# Designing a minibinder for a VanZ family protein

A tryptophan near the amino terminus marks one end of the binding site on this target, a VanZ family protein from Bacillus coahuilensis. From there the site runs along largely hydrophobic helices, with polar residues at its edges. The starting binder has 65 residues and meets it with two helices and their connecting loop.

Target sequence: MKKMVWTTLPFLYMIAIWLMSSHPADAVVSDRILSGVVKDSLHIVEFALLYALFVMALRAHGHFTGRTNFVVAIVASLYGIVDEFHQSFVPSRSSSIIDVVKDVTGVFILYYFVDRQFFKRTSD

Starting binder: PEEMLEALAEEFEKLQKAKEEAFNYFVADGDMSGDDIPFLNVVLDLHYFHKFLFYFQYLLQKANQ

Structure prediction before any mutation:
């Protein structure tokens, strides 16, 4: 039962990310610096969480390896890029290359720690 | 401003309690190996931090009205 939960969560979350990016709720917030920091943090956390959910799905199926870990980091990063591109078409929402860089960086920082914790230390 | 900080503190406490309950749910049936516990913690920390930030954004939106 919980294996199905872990398998479906990343895909449900992808749908949730897409829906949140399609809504202008964040777009009604003024251009205060604090509001900008909160928006940036939401994006970074969203795609780091997506990556982490894919890792849990792989672990639930016994398929978590160094290769599959890298693959899901790439998949989460690509989804972040697609989501930023989608946001450029939403009225009152902004999208930038810097946001893409932040999203990808957040995913790969978490990937680096995961890779070091579970795969790279056995050679030294 | 002080009322916003109090609302954020209350929501943080509420979300930390919800996180503990979610953790116990996933650990309870024994499917979770010892190596999975750090990942579960990361997933739950990110999820509840995201919900906290979303509430924070909502409060900032209300303050602008």
């Amino acid at each position: 039962m919980k294996k199905m939960v872990w398998t479906t969560l990343p895909f449900l979350y992808m749908i949730a990310i897409w829906l949140m990016s399609s809504h202008p709720a964040d777009a009604v917030v003024s251009d205060r610096i604090l509001s900008g920091v909160v928006k940036d943090s939401l994006h970074i956390v969203e795609f780091a969480l997506l990556y982490a959910l894919f890792v849990m799905a792989l672990r639930a199926h016994g398929h978590f390896t160094g290769r599959t870990n890298f693959v899901v980091a790439i998949v989460a990063s690509l989804y972040g890029i697609v989501d930023e591109f989608h946001q450029s078409f939403v009225p009152s929402r902004s999208s930038s290359i810097i946001d893409v860089v932040k999203d990808v960086t957040g995913v790969f920082i978490l990937y680096y720690f995961v890779d070091r914790q579970f795969f790279k230390r056995t050679s030294d | 401003p002080e009322e916003m900080l109090e609302a954020l503190a209350e929501e943080f406490e509420k979300l930390q309690k919800a996180k503990e309950e979610a953790f116990n749910y996933f650990v309870a049936d024994g499917d979770m190996s010892g190596d999975d516990i750090p990942f579960l913690n990361v997933v739950l920390d990110l999820h509840y931090f995201h919900k906290f930030l979303f509430y924070f954004q909502y409060l900032l939106q209300k303050a602008n009205q």

All structures and outcomes here are predicted by a model, not measured in an experiment. Each design is made from, and compared with, the best one so far, called the reference. Mutations are always in the binder, and their contact partners are in the target.

## Design 1

Q: F39 nestles among target V55, M56, R59, F64, V114 and F118, V42 touches L110, and N64 hydrogen-bonds to S30 and R32. What does F39->M/V42->R/N64->S do?

A: It scores far below the starting binder, and the model cannot place it reliably. Hydrophobic and polar contacts change together, so the cause is unclear.

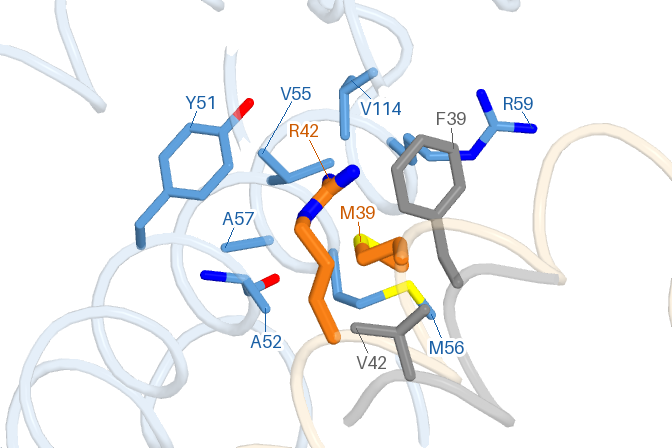
F39->M/V42->R overlaid on the reference pose near target V55, M56 and V114, with old side chains gray, new ones orange and target residues blue. These views use one predicted model apiece and draw its polar contacts as dashes; the text counts only contacts that most of the models share.

## Design 2

Q: F39 and V42 make those same contacts, while Q61 only grazes target A25, V28 and V29. How does F39->M/V42->R/Q61->H fare?

A: It is predicted to bind worse, again without a dependable pose. Suspicion falls on the shared pair of mutations, but neither design tests that pair alone.

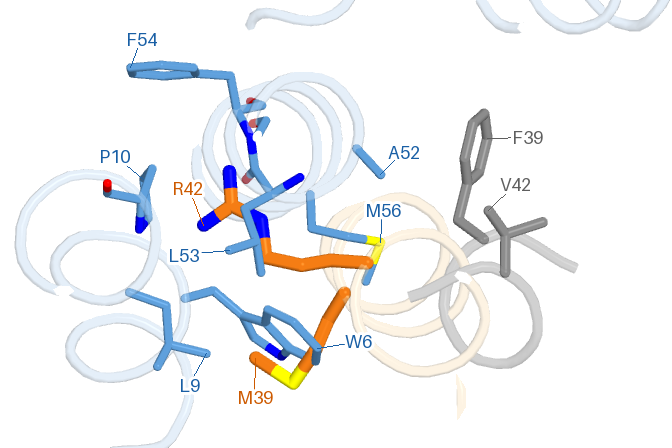
F39->M/V42->R on the reference pose, with target W6, A52 and M56.

## Design 3

Q: H47 makes only glancing contact with target L49. What happens when it changes with the same pair, in F39->M/V42->R/H47->F?

A: This design scores above the start and becomes the reference. M39 lies against target A52, V55, M56 and V114, R42 hydrogen-bonds to Q117, and F47 rests on L49. Binder V43, Q57 and L60 gain contacts with target W6, L42 and V38 respectively, while binder H50 loses its hydrogen bond to E46. Phenylalanine plausibly suits the target leucine better than polar histidine does, though its effect is not isolated.

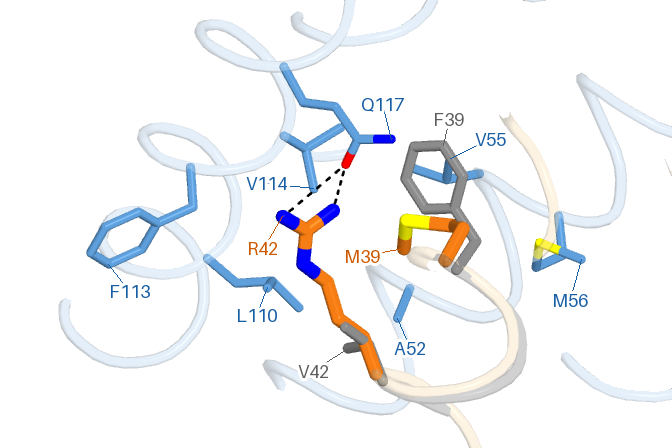
F39->M/V42->R beside target A52, M56, V114 and Q117.

## Design 4

Q: In the reference, D29 forms a salt bridge with target K2, and N64 hydrogen-bonds to S30. What follows from D29->R/N64->D?

A: The pair is predicted to be strongly deleterious, leaving the binder's position uncertain. Arginine probably turns attraction to K2 into repulsion, and aspartate, unlike asparagine, cannot donate a side-chain hydrogen bond.

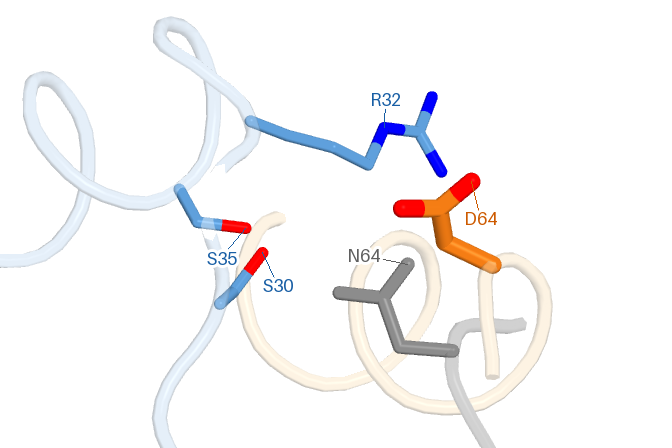
N64->D on the reference pose, near target S30, R32 and S35.

## Design 5

Q: F26 leans on target V5 and W6, far from the bond between binder N64 and target S30. How does F26->I/N64->D compare?

A: It scores far below the reference, with no trustworthy pose. Losing an aromatic neighbor for W6 may hurt, but N64->D could also be responsible.

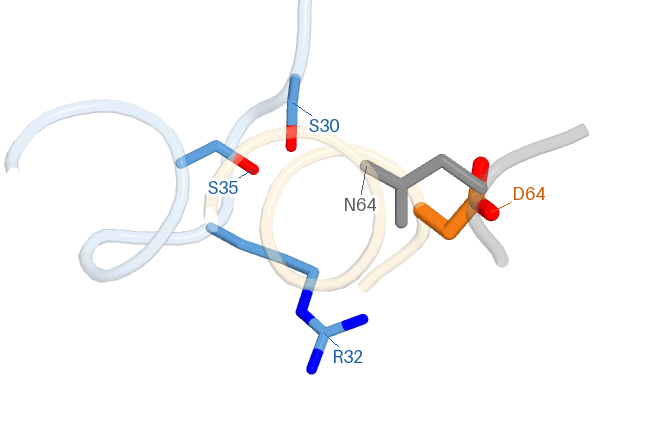
N64->D overlaid on the reference beside target S30, R32 and S35.

## Design 6

Q: F26 and the loop residue M32 both touch target W6, and F26 also meets V5. What is the effect of F26->L/M32->K?

A: By the model, binding is much less likely, and no clear arrangement emerges. Removing a ring and adding a charge probably spoils the nonpolar surroundings of the tryptophan.

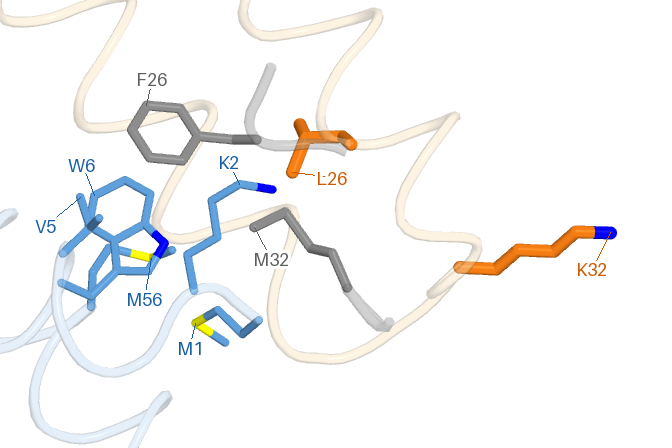
F26->L/M32->K on the reference pose, around target V5 and W6.

## Design 7

Q: L46 sits against target V45, A48 and L49, and binder L53 against V38, S41 and L42. What comes of L46->Y/L53->I?

A: It is expected to reduce affinity sharply, and its contacts cannot be trusted. Tyrosine may be too bulky for this patch, while isoleucine branches near the backbone and favors helices less than leucine does.

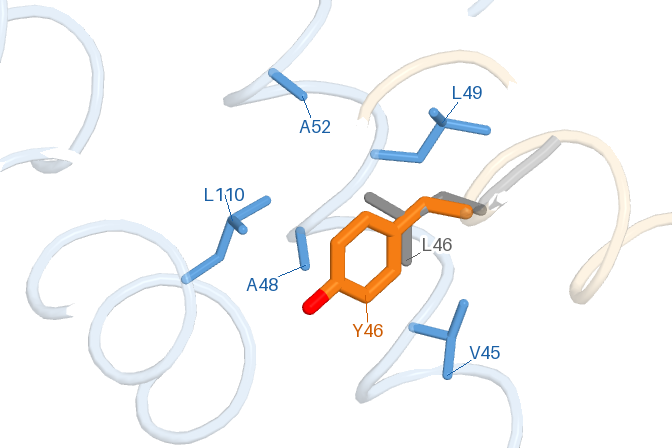
L46->Y with target V45, A48 and L49.

## Design 8

Q: D31 hydrogen-bonds to the backbone of target M1, F49 touches V45, and Q57 touches L42. Where does D31->Y/F49->R/Q57->M land?

A: It scores far below the reference and has no settled placement. Losing the loop's hydrogen bond and putting a charge beside a valine are both possible costs.

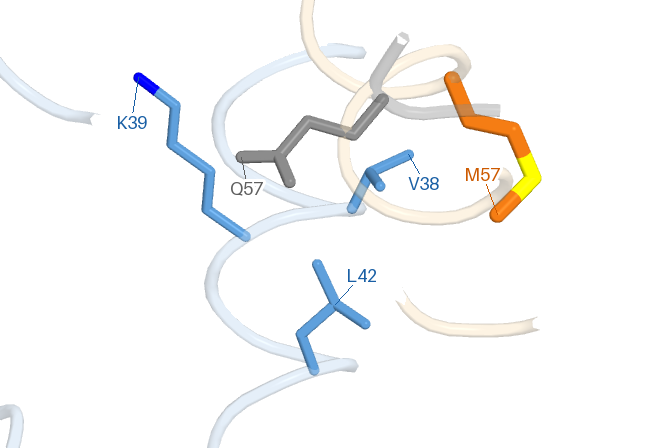
Q57->M on the reference pose, near target V38, K39 and L42.

## Design 9

Q: D35 makes a backbone hydrogen bond with target Q117, L40 touches W6, and L46 covers V45, A48 and L49. What about D35->M/L40->M/L46->K?

A: Predicted binding is far worse, and the pose is unresolved. Burying lysine in the hydrophobic middle of the site is a likely penalty, although the methionines may contribute.

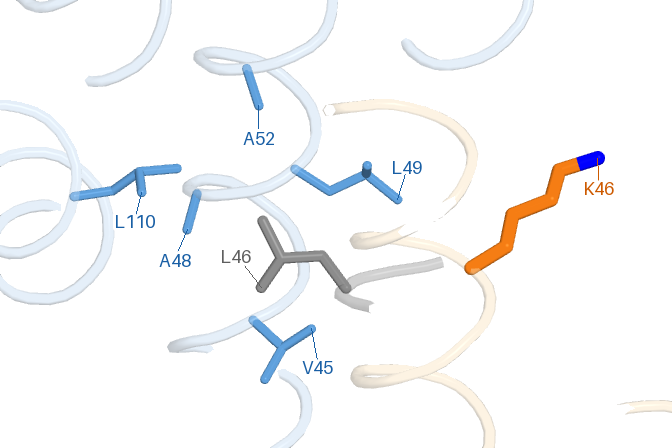
L46->K on the reference pose, facing target V45, A48 and L49.

## Design 10

Q: M32 contacts target W6, binder L53 contacts V38, S41 and L42, and Q57 also meets L42. How does M32->W/L53->M/Q57->F perform?

A: It scores below the reference. W32 reaches target W6 and M56, M53 keeps V38 and L42, and F57 shifts to V29 and V38, while binder F26 loses V5. The larger side chains may disturb the fit of their neighbors.

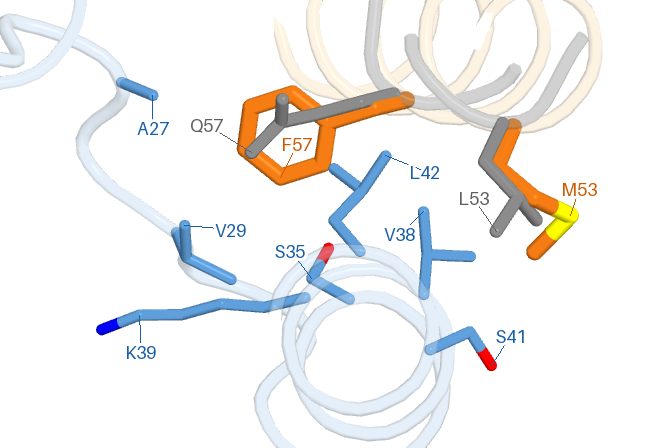
L53->M/Q57->F among target V29, V38 and L42.

## Design 11

Q: R42 hydrogen-bonds to target Q117, and F56 lies on L34 and V38. What does R42->I/F56->L do?

A: It is predicted to be neutral, so the reference stays. I42 touches target L110, L56 keeps only V38, and binder L60 loses V38. The new nonpolar contact may offset what is lost.

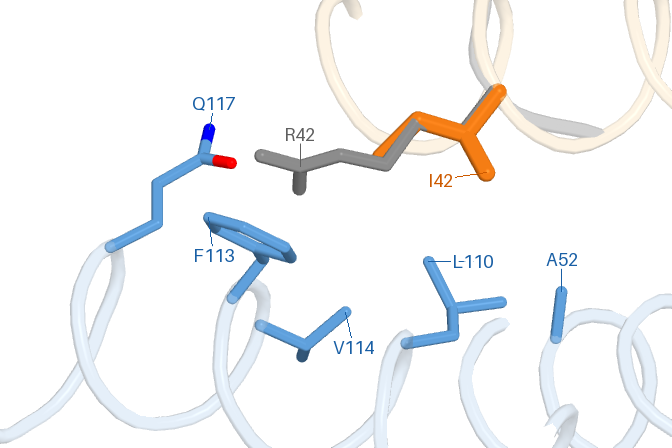
R42->I near target L110 and Q117.

## Design 12

Q: D31 bonds to the backbone of target M1, while P38 rests against Q117 and R42 hydrogen-bonds to it. How does D31->L/P38->Q/R42->H fare?

A: The model finds it much less likely to bind and offers no firm pose. As in design 8, D31 is replaced by a residue unlikely to keep its hydrogen bond, which may matter.

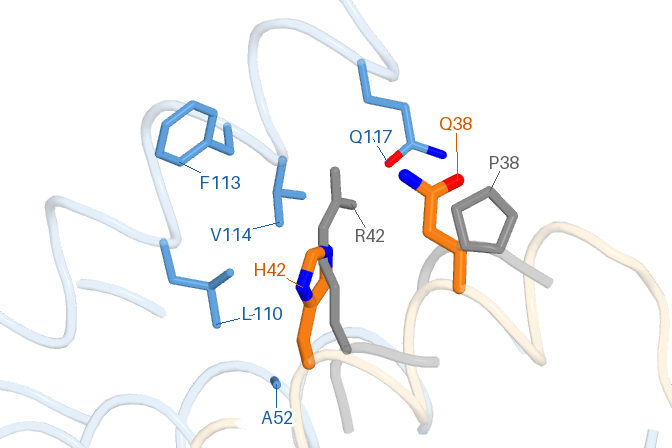
P38->Q/R42->H on the reference pose, near target F113, V114 and Q117.

## Design 13

Q: F47 touches target L49, Q57 touches L42, and L60 meets L34, S35 and V38. What results from F47->N/Q57->V/L60->S?

A: A large loss of affinity is expected, with no reliable structure. Small polar residues at 47 and 60 would probably leave hydrophobic target surface uncovered.

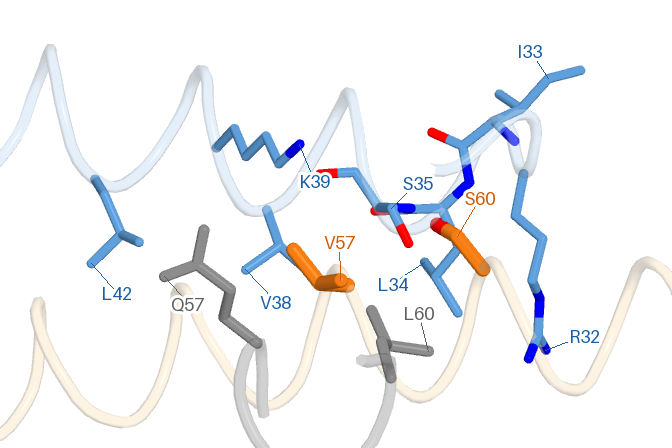
Q57->V/L60->S on the reference pose, beside target L34, V38 and L42.

## Design 14

Q: P38 and R42 contact target Q117, and M39 contacts A52, V55, M56 and V114. What happens with P38->K/M39->F/R42->V?

A: It scores about level with the reference and is not kept. F39 and V42 recover their starting contacts, and K38 merely brushes Q117. Since two mutations from design 3 are undone at no evident cost, H47->F looks like the main source of that gain.

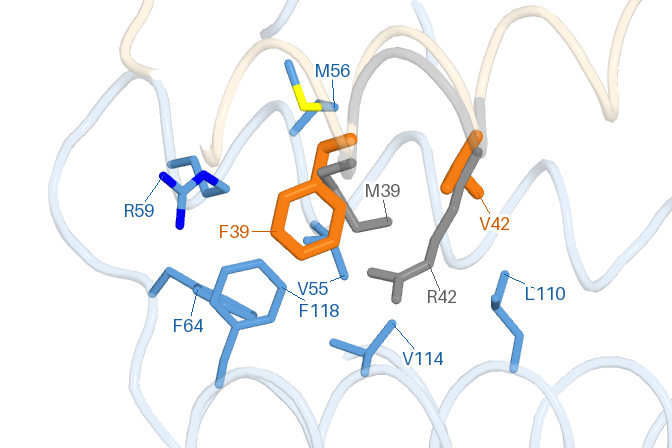
M39->F/R42->V among target M56, F64, L110 and F118.

## Design 15

Q: Y25 lies against target K2 and makes a backbone hydrogen bond with it, D29 pairs with its charge, and binder L53 touches V38, S41 and L42. How does Y25->I/D29->E/L53->Y compare?

A: It is predicted to bind far worse, and its placement is doubtful. Tyrosine may crowd the target helix, or the other mutations may loosen the fit around K2.

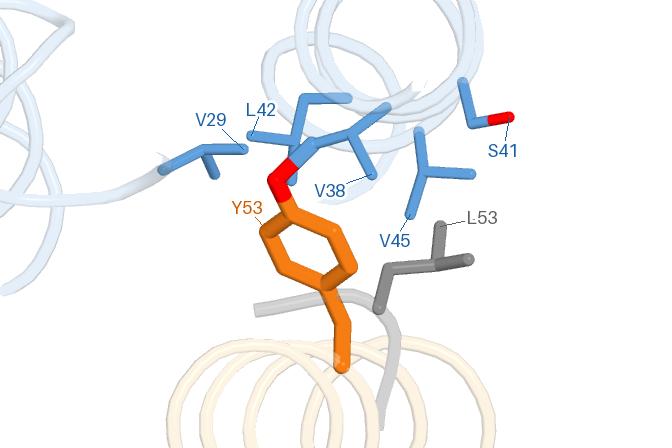
L53->Y on the reference pose, against target V38, S41 and L42.

## Design 16

Q: Y25 contacts target K2, F54 touches M20, and N64 hydrogen-bonds to S30. What comes of Y25->W/F54->R/N64->S?

A: The combination is predicted to be beneficial and becomes the reference. W25 keeps the K2 interactions and adds target V5, R54 still touches M20, and S64 has no persistent partner. The broader ring may help by covering more nonpolar surface, and the S30 hydrogen bond appears dispensable.

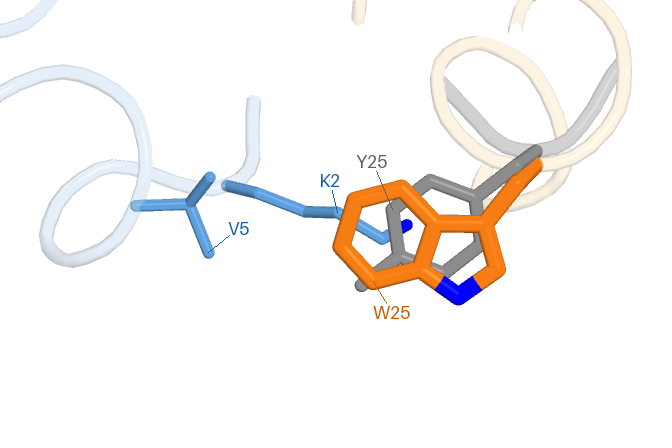
Y25->W beside target K2 and V5.

## Design 17

Q: P38 rests on target Q117, and F49 on V45. What is the effect of P38->N/F49->L?

A: It is expected to enhance affinity and is carried forward as the reference. Both new residues keep the old partners. Binder D35 gains a salt bridge to target R121, while binder M32 leaves W6. Replacing proline may let the start of the second helix adjust, though leucine could also fit V45 better.

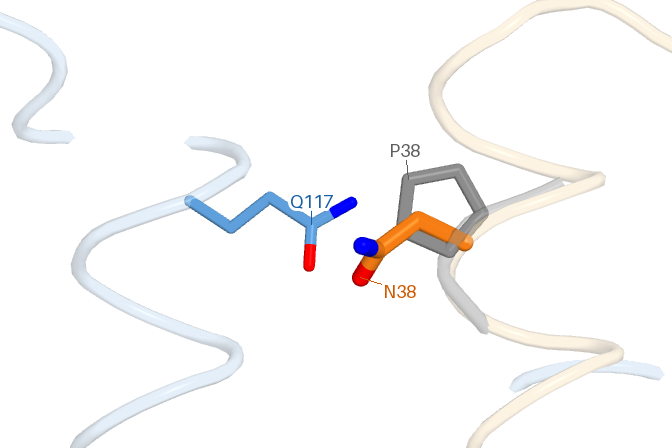
P38->N next to target Q117.

## Design 18

Q: F12 has no lasting target contact, R42 hydrogen-bonds to target Q117, and Q61 skims D26 and V28. Where does F12->A/R42->V/Q61->H land?

A: Predicted binding is essentially unchanged, and the reference stays. V42 touches target L110, binder N38 loses Q117, and neither A12 nor H61 holds a contact. Position 42 again seems able to trade a polar partner for a nonpolar one.

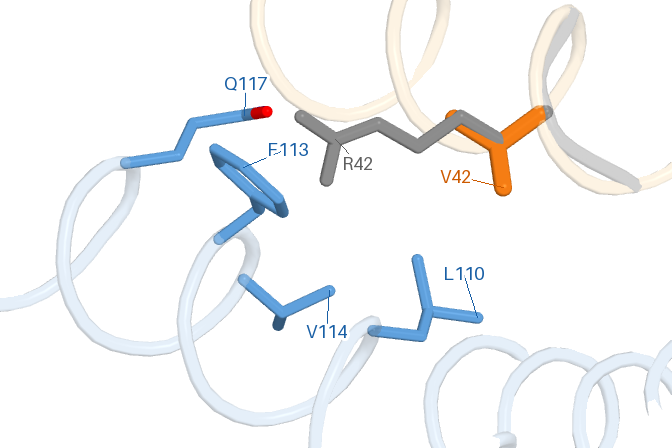
R42->V near target L110 and Q117.

## Design 19

Q: F26 touches target V5 and W6, D31 bonds to the M1 backbone, and binder L49 meets V45. What does F26->Y/D31->E/L49->V do?

A: It scores far below the reference, without a credible pose to explain why. An added hydroxyl, a longer acid and a shorter hydrophobe are modest changes, so at least one of these positions may need a precise fit.

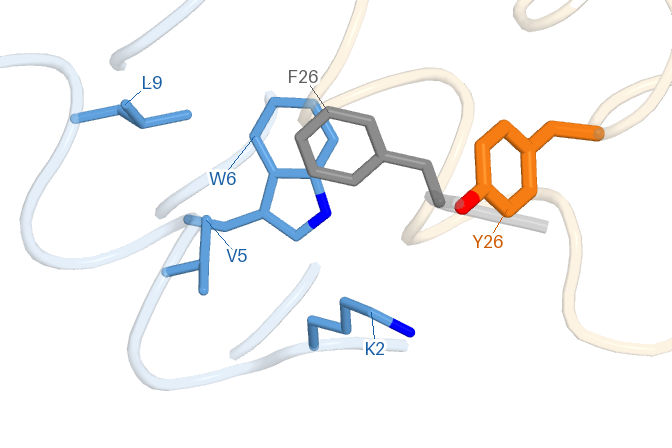
F26->Y on the reference pose, near target V5 and W6.

## What the target wants

Design 17 is the best overall and scores far above the start. It carries Y25->W/P38->N/F39->M/V42->R/H47->F/F49->L/F54->R/N64->S, and the model is confident of its interface.

Final binder: PEEMLEALAEEFEKLQKAKEEAFNWFVADGDMSGDDINMLNRVLDLFYLHKFLRYFQYLLQKASQ

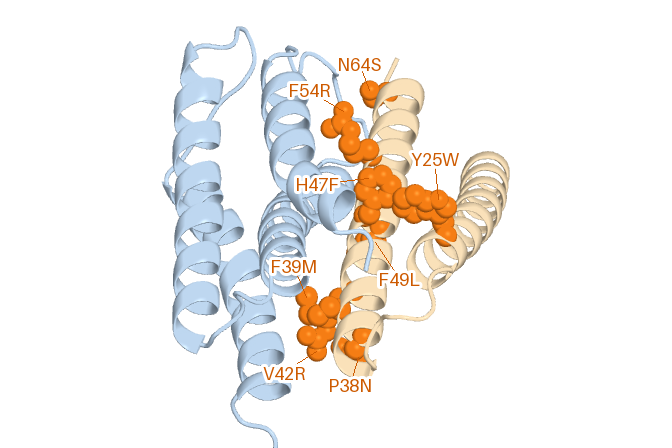
The final complex, with the target pale blue, the binder pale orange and side chains that differ from the start as orange spheres.

The predictions favor a long hydrophobic face on the binder's second helix. Methionine or phenylalanine at 39 fits among target V55, M56 and V114, and phenylalanine at 47 covers target L49. Leucines at 46, 49, 53 and 60 follow the target surface from L49 back to L34.

Around the target's amino terminus, they favor aromatic residues at binder 25 and 26 against K2, V5 and W6. Binder aspartates supply the polar edge: D29, D35 and D36 pair with target K2, R121 and R59, and D31 bonds to the M1 backbone. Position 42 is more permissive, accepting arginine toward target Q117 or valine or isoleucine toward L110.

The predictions disfavor designs that replace binder F26 or D31, put charge or bulk at 46, substitute L53, make 47 and 60 small and polar, or carry arginine at 29 or aspartate at 64. These mutations all come in combination with others, so each warning about a single position is an inference.